# Editing a minibinder against chorismate mutase

The target, a chorismate mutase from the Terrabacteria group: MRGIRGAVVAEDNSPEAIRRATRELLQAMVELNEASVDDIVAVFFTVTSDLDRAFPASAVRELGWTHVPLLDAMAPPVADDLPRCIRALVLVNTDRSPAEIRHVYLGAARCLRPDLAGREPAGTAAGMAVAQALAGGSRG

The starting minibinder, 63 residues long: GESLLELFEEVIQEFIRLFSSDEEDDEELIELMQKVVELFEELREENGDPDTIYLPDIEVYFQ

Structure prediction before any mutation:
Amino acid sequence: MRGIRGAVVAEDNSPEAIRRATRELLQAMVELNEASVDDIVAVFFTVTSDLDRAFPASAVRELGWTHVPLLDAMAPPVADDLPRCIRALVLVNTDRSPAEIRHVYLGAARCLRPDLAGREPAGTAAGMAVAQALAGGSRG
Amino acid sequence: GESLLELFEEVIQEFIRLFSSDEEDDEELIELMQKVVELFEELREENGDPDTIYLPDIEVYFQ
């Protein structure tokens, strides 16, 4: 069993932006790790306090993950934390080693894990579509 | 019931603290997450398998 870590920044505090950011993050986490939904044990989200218009878990149900336990929590209120940040942990049954797990930090959230330099797309805000190219190696 | 709930709240708060630190120790985080999943299943069964469990003192929603 392994944990996949990820983070994304929502464009704004609207239900649509929160759900869109969550879907993009989870799709990238699953695709980059070649995970089957059937092997997902649970998904945990934290949100910063400036995101209070939707549960990230609602976007997971829109993906059709109907039997996956989901947890939504508030991130601790840390000064200078990244604003509008959704963090996820996906617990998955897999034979992959820790070194084979690919953690996913999209766009502005890349600042949270600068040590994961090997999968960064070119550019930052303009490169959001390129994040999916990293997930599948084909789309920008 | 209250001891299961108190234990779960303590475990989840520790998990959230470690997870929010963005630290690298995946083994400890995975062990806490496995415990959270086990306690979540027990808590859901005790409450009749609700669609959502809300823990207001720590602002956690189980869905």
């Amino acid at each position: 069993m392994r944990g996949i870590r990820g983070a994304v920044v929502a464009e704004d505090n609207s239900p649509e932006a929160i759900r869109r950011a969550t879907r993009e993050l989870l799709q990238a986490m699953v695709e980059l790790n070649e995970a089957s939904v059937d092997d997902i044990v649970a998904v945990f989200f934290t949100v910063t306090s400036d995101l209070d218009r939707a549960f990230p878990a609602s976007a997971v149900r829109e993906l059709g993950w109907t039997h996956v336990p989901l947890l939504d929590a508030m991130a601790p209120p840390v000064a200078d934390d990244l604003p509008r940040c959704i963090r996820a942990l996906v617990l998955v049954n897999t034979d992959r080693s820790p070194a084979e797990i690919r953690h996913v930090y999209l766009g502005a959230a890349r600042c949270l894990r600068p040590d994961l330099a090997g999968r960064e797309p070119a550019g930052t805000a303009a490169g959001m579509a390129v994040a999916q190219a990293l997930a599948g190696g084909s789309r920008g | 019931g209250e001891s299961l709930l108190e234990l779960f709240e303590e475990v989840i708060q520790e998990f959230i603290r470690l997870f929010s630190s963005d630290e690298e120790d995946d083994e400890e985080l995975i062990e806490l997450m496995q415990k959270v999943v086990e306690l979540f299943e027990e808590l859901r069964e005790e409450n009749g398998d609700p669609d959502t469990i809300y823990l207001p003192d720590i602002e956690v929603y189980f869905q």

The site centred on a hydrophobic patch of target strands, including Phe44, Leu71, Leu89 and Leu91, with target Arg5 and Arg87 nearby. Two binder helices covered the patch, while the binder's last strand made backbone hydrogen bonds with target Leu70 and Asp72. All structures and binding outcomes here were computed, not measured. Each variant was built on the baseline, meaning the best design up to that point.

## 1. Binder Phe15 and Phe40

Tryptophan in place of Phe15, with leucine in place of Phe40, gave a poorer predicted binder. The original helix residues had rested on target Phe44 and Leu89, and on target Pro69, respectively. Tryptophan may have been too bulky, but the variant could not be placed reliably.

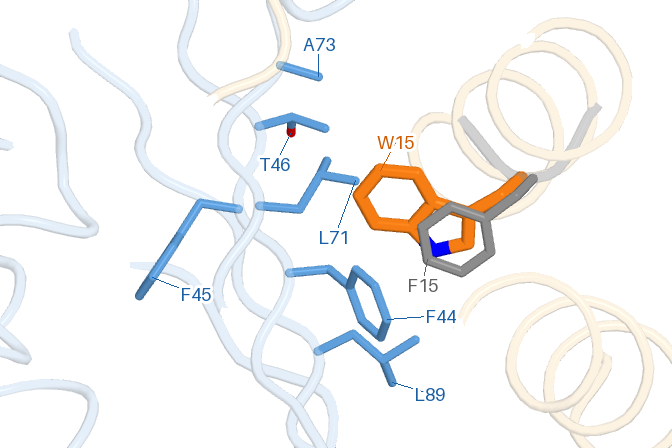
Tryptophan in place of Phe15 near target Phe44, Leu71 and Leu89, with the old side chain gray, the new one orange and target residues blue. In every panel, a dashed line is a polar contact in that particular model; the text goes by what most predictions agree on, which may be fewer bonds.

## 2. Binder Ser20 and Glu59

With histidine in place of Ser20 and aspartate in place of Glu59, predicted binding was stronger, and both edits were kept. In the first helix, serine had touched only target Pro76. Histidine also reached target Ala75 and Arg87 and hydrogen-bonded to Thr46, while the shorter strand residue Asp59 only grazed target Met74. The ring's reach was the likelier benefit, though neither edit was tested alone.

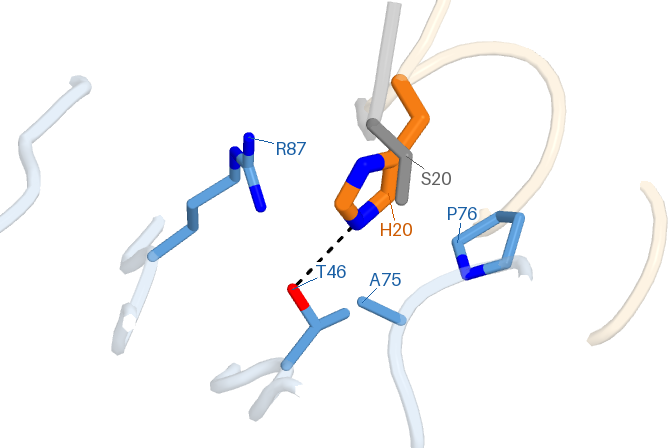
Histidine in place of Ser20, with target Thr46, Ala75, Pro76 and Arg87.

## 3. Binder Thr52

Serine in place of Thr52 came out ahead in the prediction and joined the baseline. Neither loop residue consistently touched the target. Binder Gln63 gained packing against target Leu70, suggesting an indirect effect.

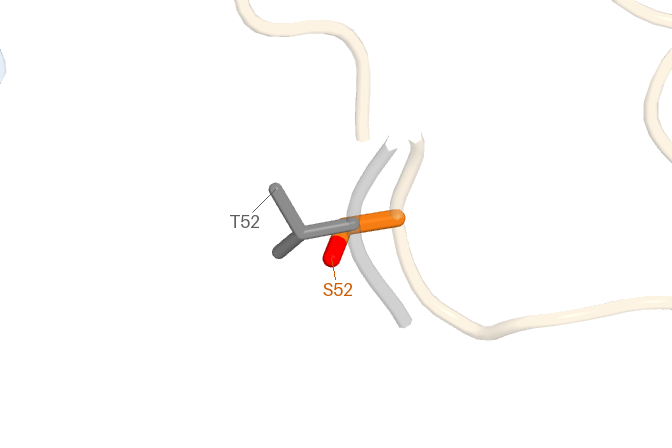
Serine in place of Thr52, with no target residue close enough to draw.

## 4. Binder Leu29 and Ile30

Phenylalanine in place of both Leu29 and Ile30 made predicted binding far weaker. In the second helix, Leu29 had met target Leu89, and Ile30 target Met1, Arg2, Gly3 and Leu91. Two rings may have crowded this face, though no dependable pose emerged to show it.

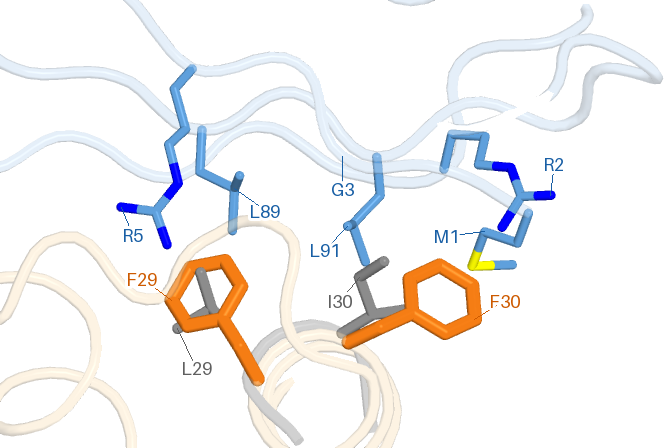
Phenylalanine in place of Leu29 and Ile30, overlaid on the earlier pose near target Met1, Arg2, Leu89 and Leu91.

## 5. Binder Glu41 and Phe62

Aspartate in place of Glu41, with tyrosine in place of Phe62, was expected to hurt. Position 41 lost only a glancing contact with target Pro69. Tyrosine gave up phenylalanine's packing against target Leu71, and binder Gln63 lost its backbone bond to target Leu70. The added hydroxyl perhaps suited this nonpolar spot poorly.

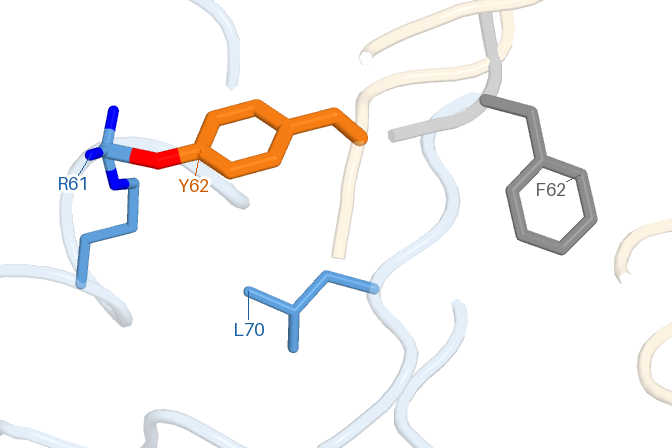
Tyrosine in place of Phe62 near target Arg61 and Leu70, with the old binder overlaid on the new pose.

## 6. Binder Asp22 and Ile53

The variant with glutamate in place of Asp22 and histidine in place of Ile53 came out behind in the prediction. Neither position held a lasting target contact before or after. Binder Ile16 and Ile30 lost contact with target Ala73 and Met1, respectively, but the cause was unclear.

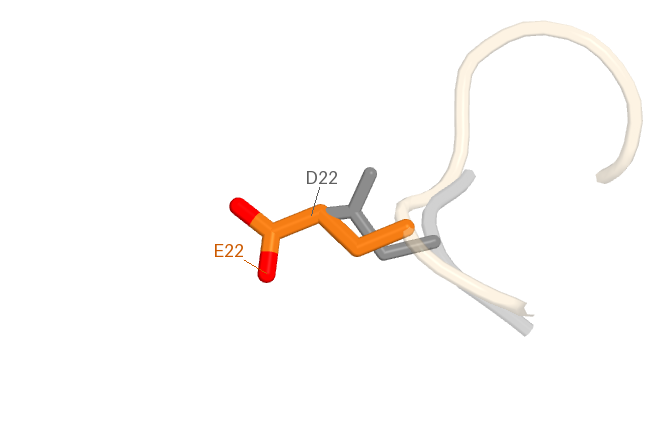
Glutamate in place of Asp22, with no target residue within drawing range.

## 7. Binder Phe15 and Ile16

Glutamine in place of Phe15 and tryptophan in place of Ile16 left predicted binding about the same, so the baseline stood. Gln15 kept target Phe44 but lost Leu89, while Trp16 traded target Phe44 and Ala73 for Val78, Asp81 and Arg87. The binder shifted, bringing its Phe8 and Val11 onto target Phe44 and breaking His20's bond to target Thr46. Gains and losses apparently cancelled.

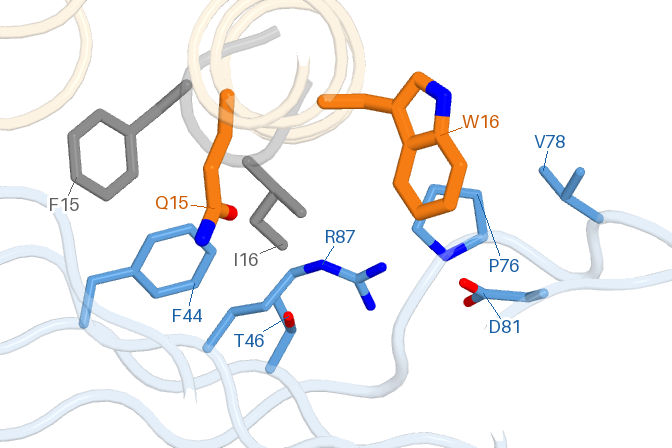
Glutamine in place of Phe15 and tryptophan in place of Ile16 near target Phe44, Pro76 and Arg87, with the old binder overlaid on the new pose.

## 8. Binder Ile30

Valine in place of Ile30 made little predicted difference and was not kept. The smaller residue retained target Met1 and Leu91 but lost Arg2 and Gly3, while binder Val60 picked up target Ala73, possibly compensating.

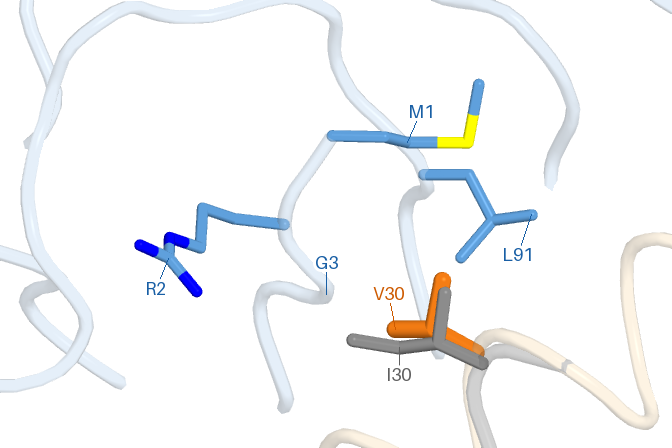
Valine in place of Ile30, with target Met1, Arg2, Gly3 and Leu91.

## 9. Binder His20 and Phe62

Glutamate in place of His20, with alanine in place of Phe62, produced a far poorer predicted binder. The edits removed both the ring bonded to target Thr46 and the ring covering target Leu71. Either loss could have mattered, and the resulting pose was uncertain.

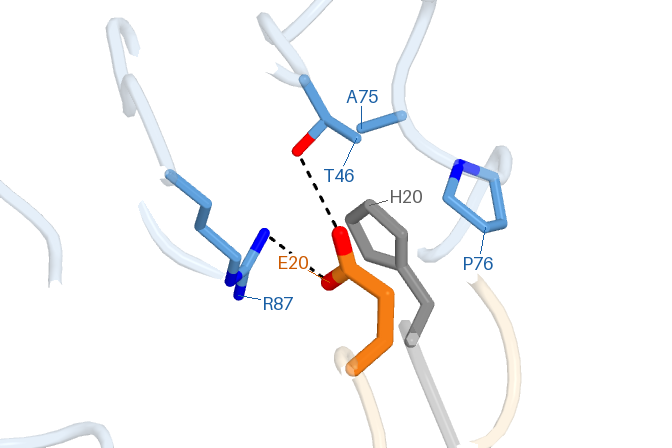
Glutamate in place of His20, with target Thr46, Ala75, Pro76 and Arg87.

## 10. Binder Asp26 and Gln63

With glutamine in place of Asp26 and glutamate in place of Gln63, predicted binding was weaker. Glu63 gained a salt bridge to target Arg61, but neutral Gln26 lost the one to target Arg5, which may have been worth more.

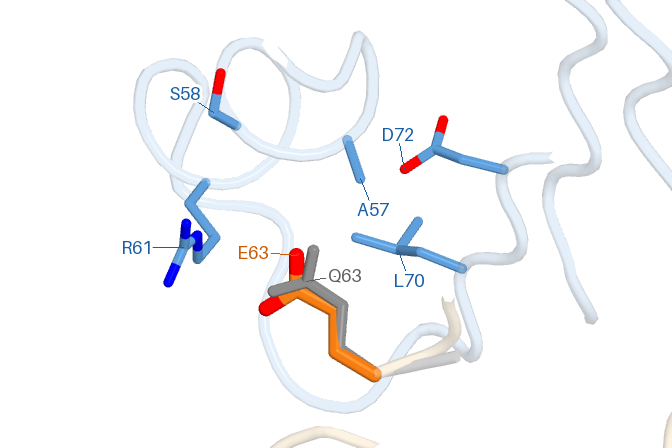
Glutamate in place of Gln63, with target Arg61, Leu70 and Asp72.

## 11. Binder Asp26 and Gln34

Serine in place of Asp26, with methionine in place of Gln34, was expected to give a weaker binder. Methionine kept target Met1 and added Leu91. That extra hydrophobic contact seemingly could not offset the losses, which again included the salt bridge to target Arg5.

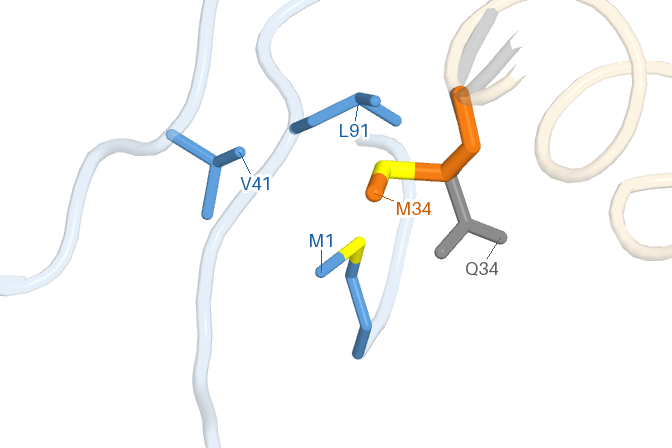
Methionine in place of Gln34, with target Met1, Val41 and Leu91.

## 12. Binder Ser21 and Met33

Aspartate in place of Ser21, with alanine in place of Met33, came out far ahead in the prediction and became the baseline. Loop position 21, previously unengaged, gained a backbone hydrogen bond with target Arg5. Neighbouring Asp22 now met target Arg87 through a salt bridge, Leu112 through packing and Arg113 through a backbone hydrogen bond.

Ala33 kept target Phe44 and Leu91 but lost Leu89, and binder His20 lost its bond to target Thr46. A smaller helix residue and a more acidic loop may have let the binder settle toward the arginines, but their contributions could not be separated.

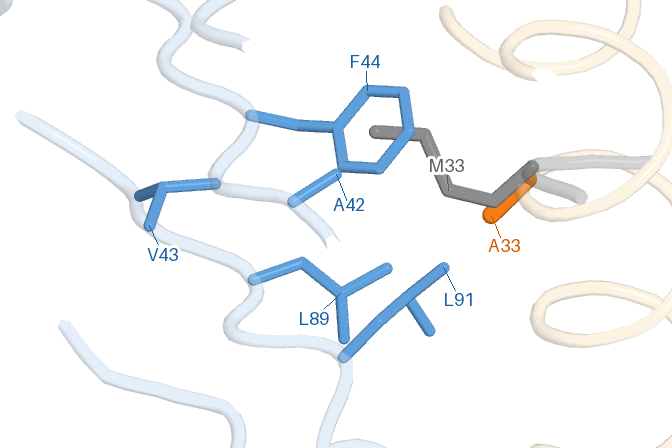
Alanine in place of Met33, with target Phe44, Leu89 and Leu91.

## 13. Binder Glu24 and Leu29

Aspartate in place of Glu24 and phenylalanine in place of Leu29 weakened predicted binding. Unlike the unengaged glutamate, Asp24 bridged to target Arg113 and Arg119, but it also approached the target's negatively charged Asp115. Phe29 kept target Leu89 and reached Arg5, which lost its bonds to binder Asp21 and Asp26 and paired with binder Asp25 instead. Repulsion or this rearrangement may have outweighed the new bridges.

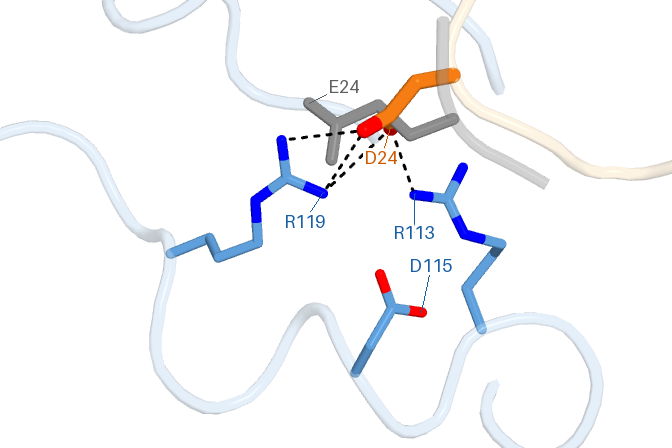
Aspartate in place of Glu24, with target Arg113, Asp115 and Arg119.

## 14. Binder Ile53

Histidine in place of Ile53, this time alone, was expected to hurt. Neither residue engaged the target, although binder Gln63 lost its hydrogen bond to target Arg61. Isoleucine favors strands and may have supported the binder's own fold.

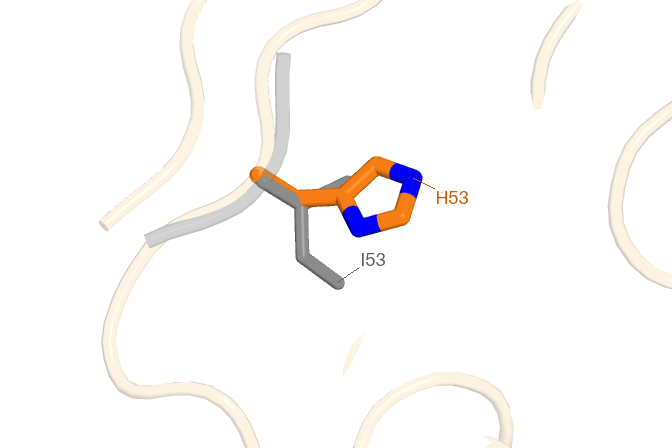
Histidine in place of Ile53, with no target residue near enough to show.

## 15. Binder Asp22 and Asp26

Glutamate in place of both Asp22 and Asp26 yielded a poorer predicted binder. Glu22 kept target Arg87 but exchanged Leu112 and Arg113 for Arg5 and Tyr105, while Glu26 lost the bridge to target Arg5. Charge was unchanged, so side-chain length probably mattered.

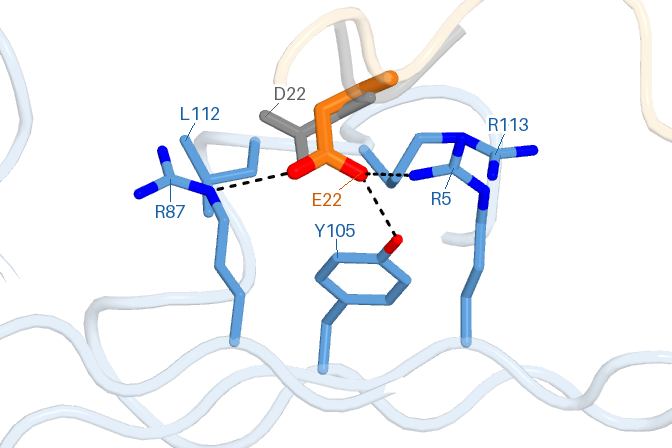
Glutamate in place of Asp22, with target Arg5, Arg87, Tyr105, Leu112 and Arg113.

## 16. Binder Val36 and Phe40

Isoleucine in place of Val36, with alanine in place of Phe40, was expected to help, and both were kept. Position 36 stayed against target Phe44, position 40 gave up a marginal contact with target Pro69, and binder Phe19 gained packing against target Arg5. Isoleucine may have filled the space better, or removing the ring may have eased the fit.

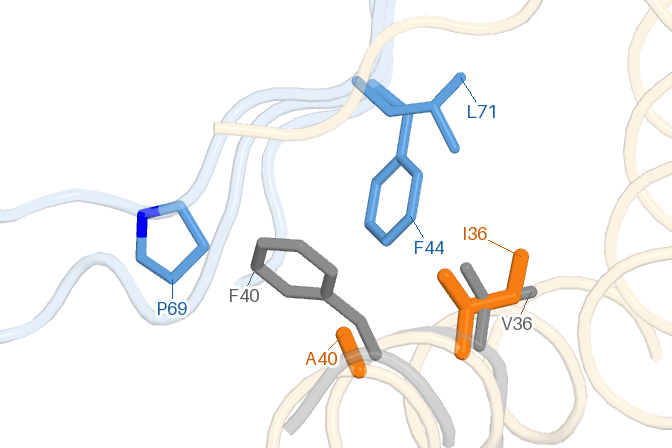
Isoleucine in place of Val36 and alanine in place of Phe40, with target Phe44, Pro69 and Leu71.

## 17. Binder Asp59 and Gln63

With proline in place of Asp59 and alanine in place of Gln63, predicted binding was far weaker. Position 59 still only skimmed the target. Ala63 kept the backbone bond to target Leu70 but lost the packing there and the hydrogen bond to target Arg61. Proline, which lacks a backbone hydrogen-bond donor, may also have disturbed the strand.

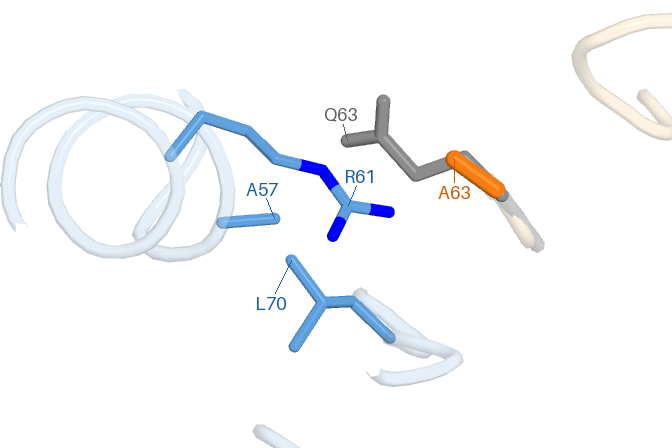
Alanine in place of Gln63, with target Ala57, Arg61 and Leu70.

## What this target wants from a binder

The best design was variant 16, a far better predicted binder than the start: GESLLELFEEVIQEFIRLFHDDEEDDEELIELAQKIVELAEELREENGDPDSIYLPDIDVYFQ

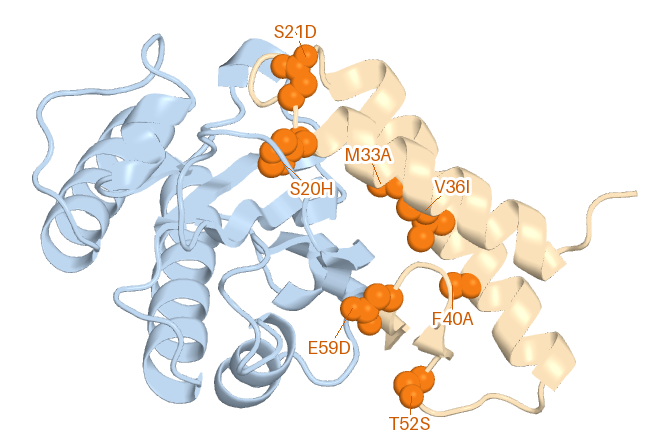
The final complex, with the target pale blue, the binder pale orange and side chains that differ from the start as orange spheres.

The edits carried forward were His20, Asp21, Ala33, Ile36, Ala40, Ser52 and Asp59.

The predictions favored a hydrophobic helical face over target Phe44, Leu71, Leu89 and Leu91 and their neighbours. Binder Ile12, Phe15, Ile16 and Phe19 supplied one side, and Leu29, Ile30, small Ala33 and Ile36 the other. Valine was tolerated at binder position 30.

At the polar edge, they favored short acidic residues at binder positions 21, 22 and 26, facing target Arg5, Arg87 and Arg113. Binder His20 ended up hydrogen-bonded to target Asp81 and Arg87. They also favored a strand paired with target Leu70 and Asp72, with binder Phe62 covering target Leu71 and binder Gln63 reaching target Arg61.

The predictions argued against histidine at binder position 53. On the weaker evidence of paired edits, they also disfavored phenylalanine at 29, proline at 59, glutamate at 22, and replacing binder Asp26, Phe62 or Gln63.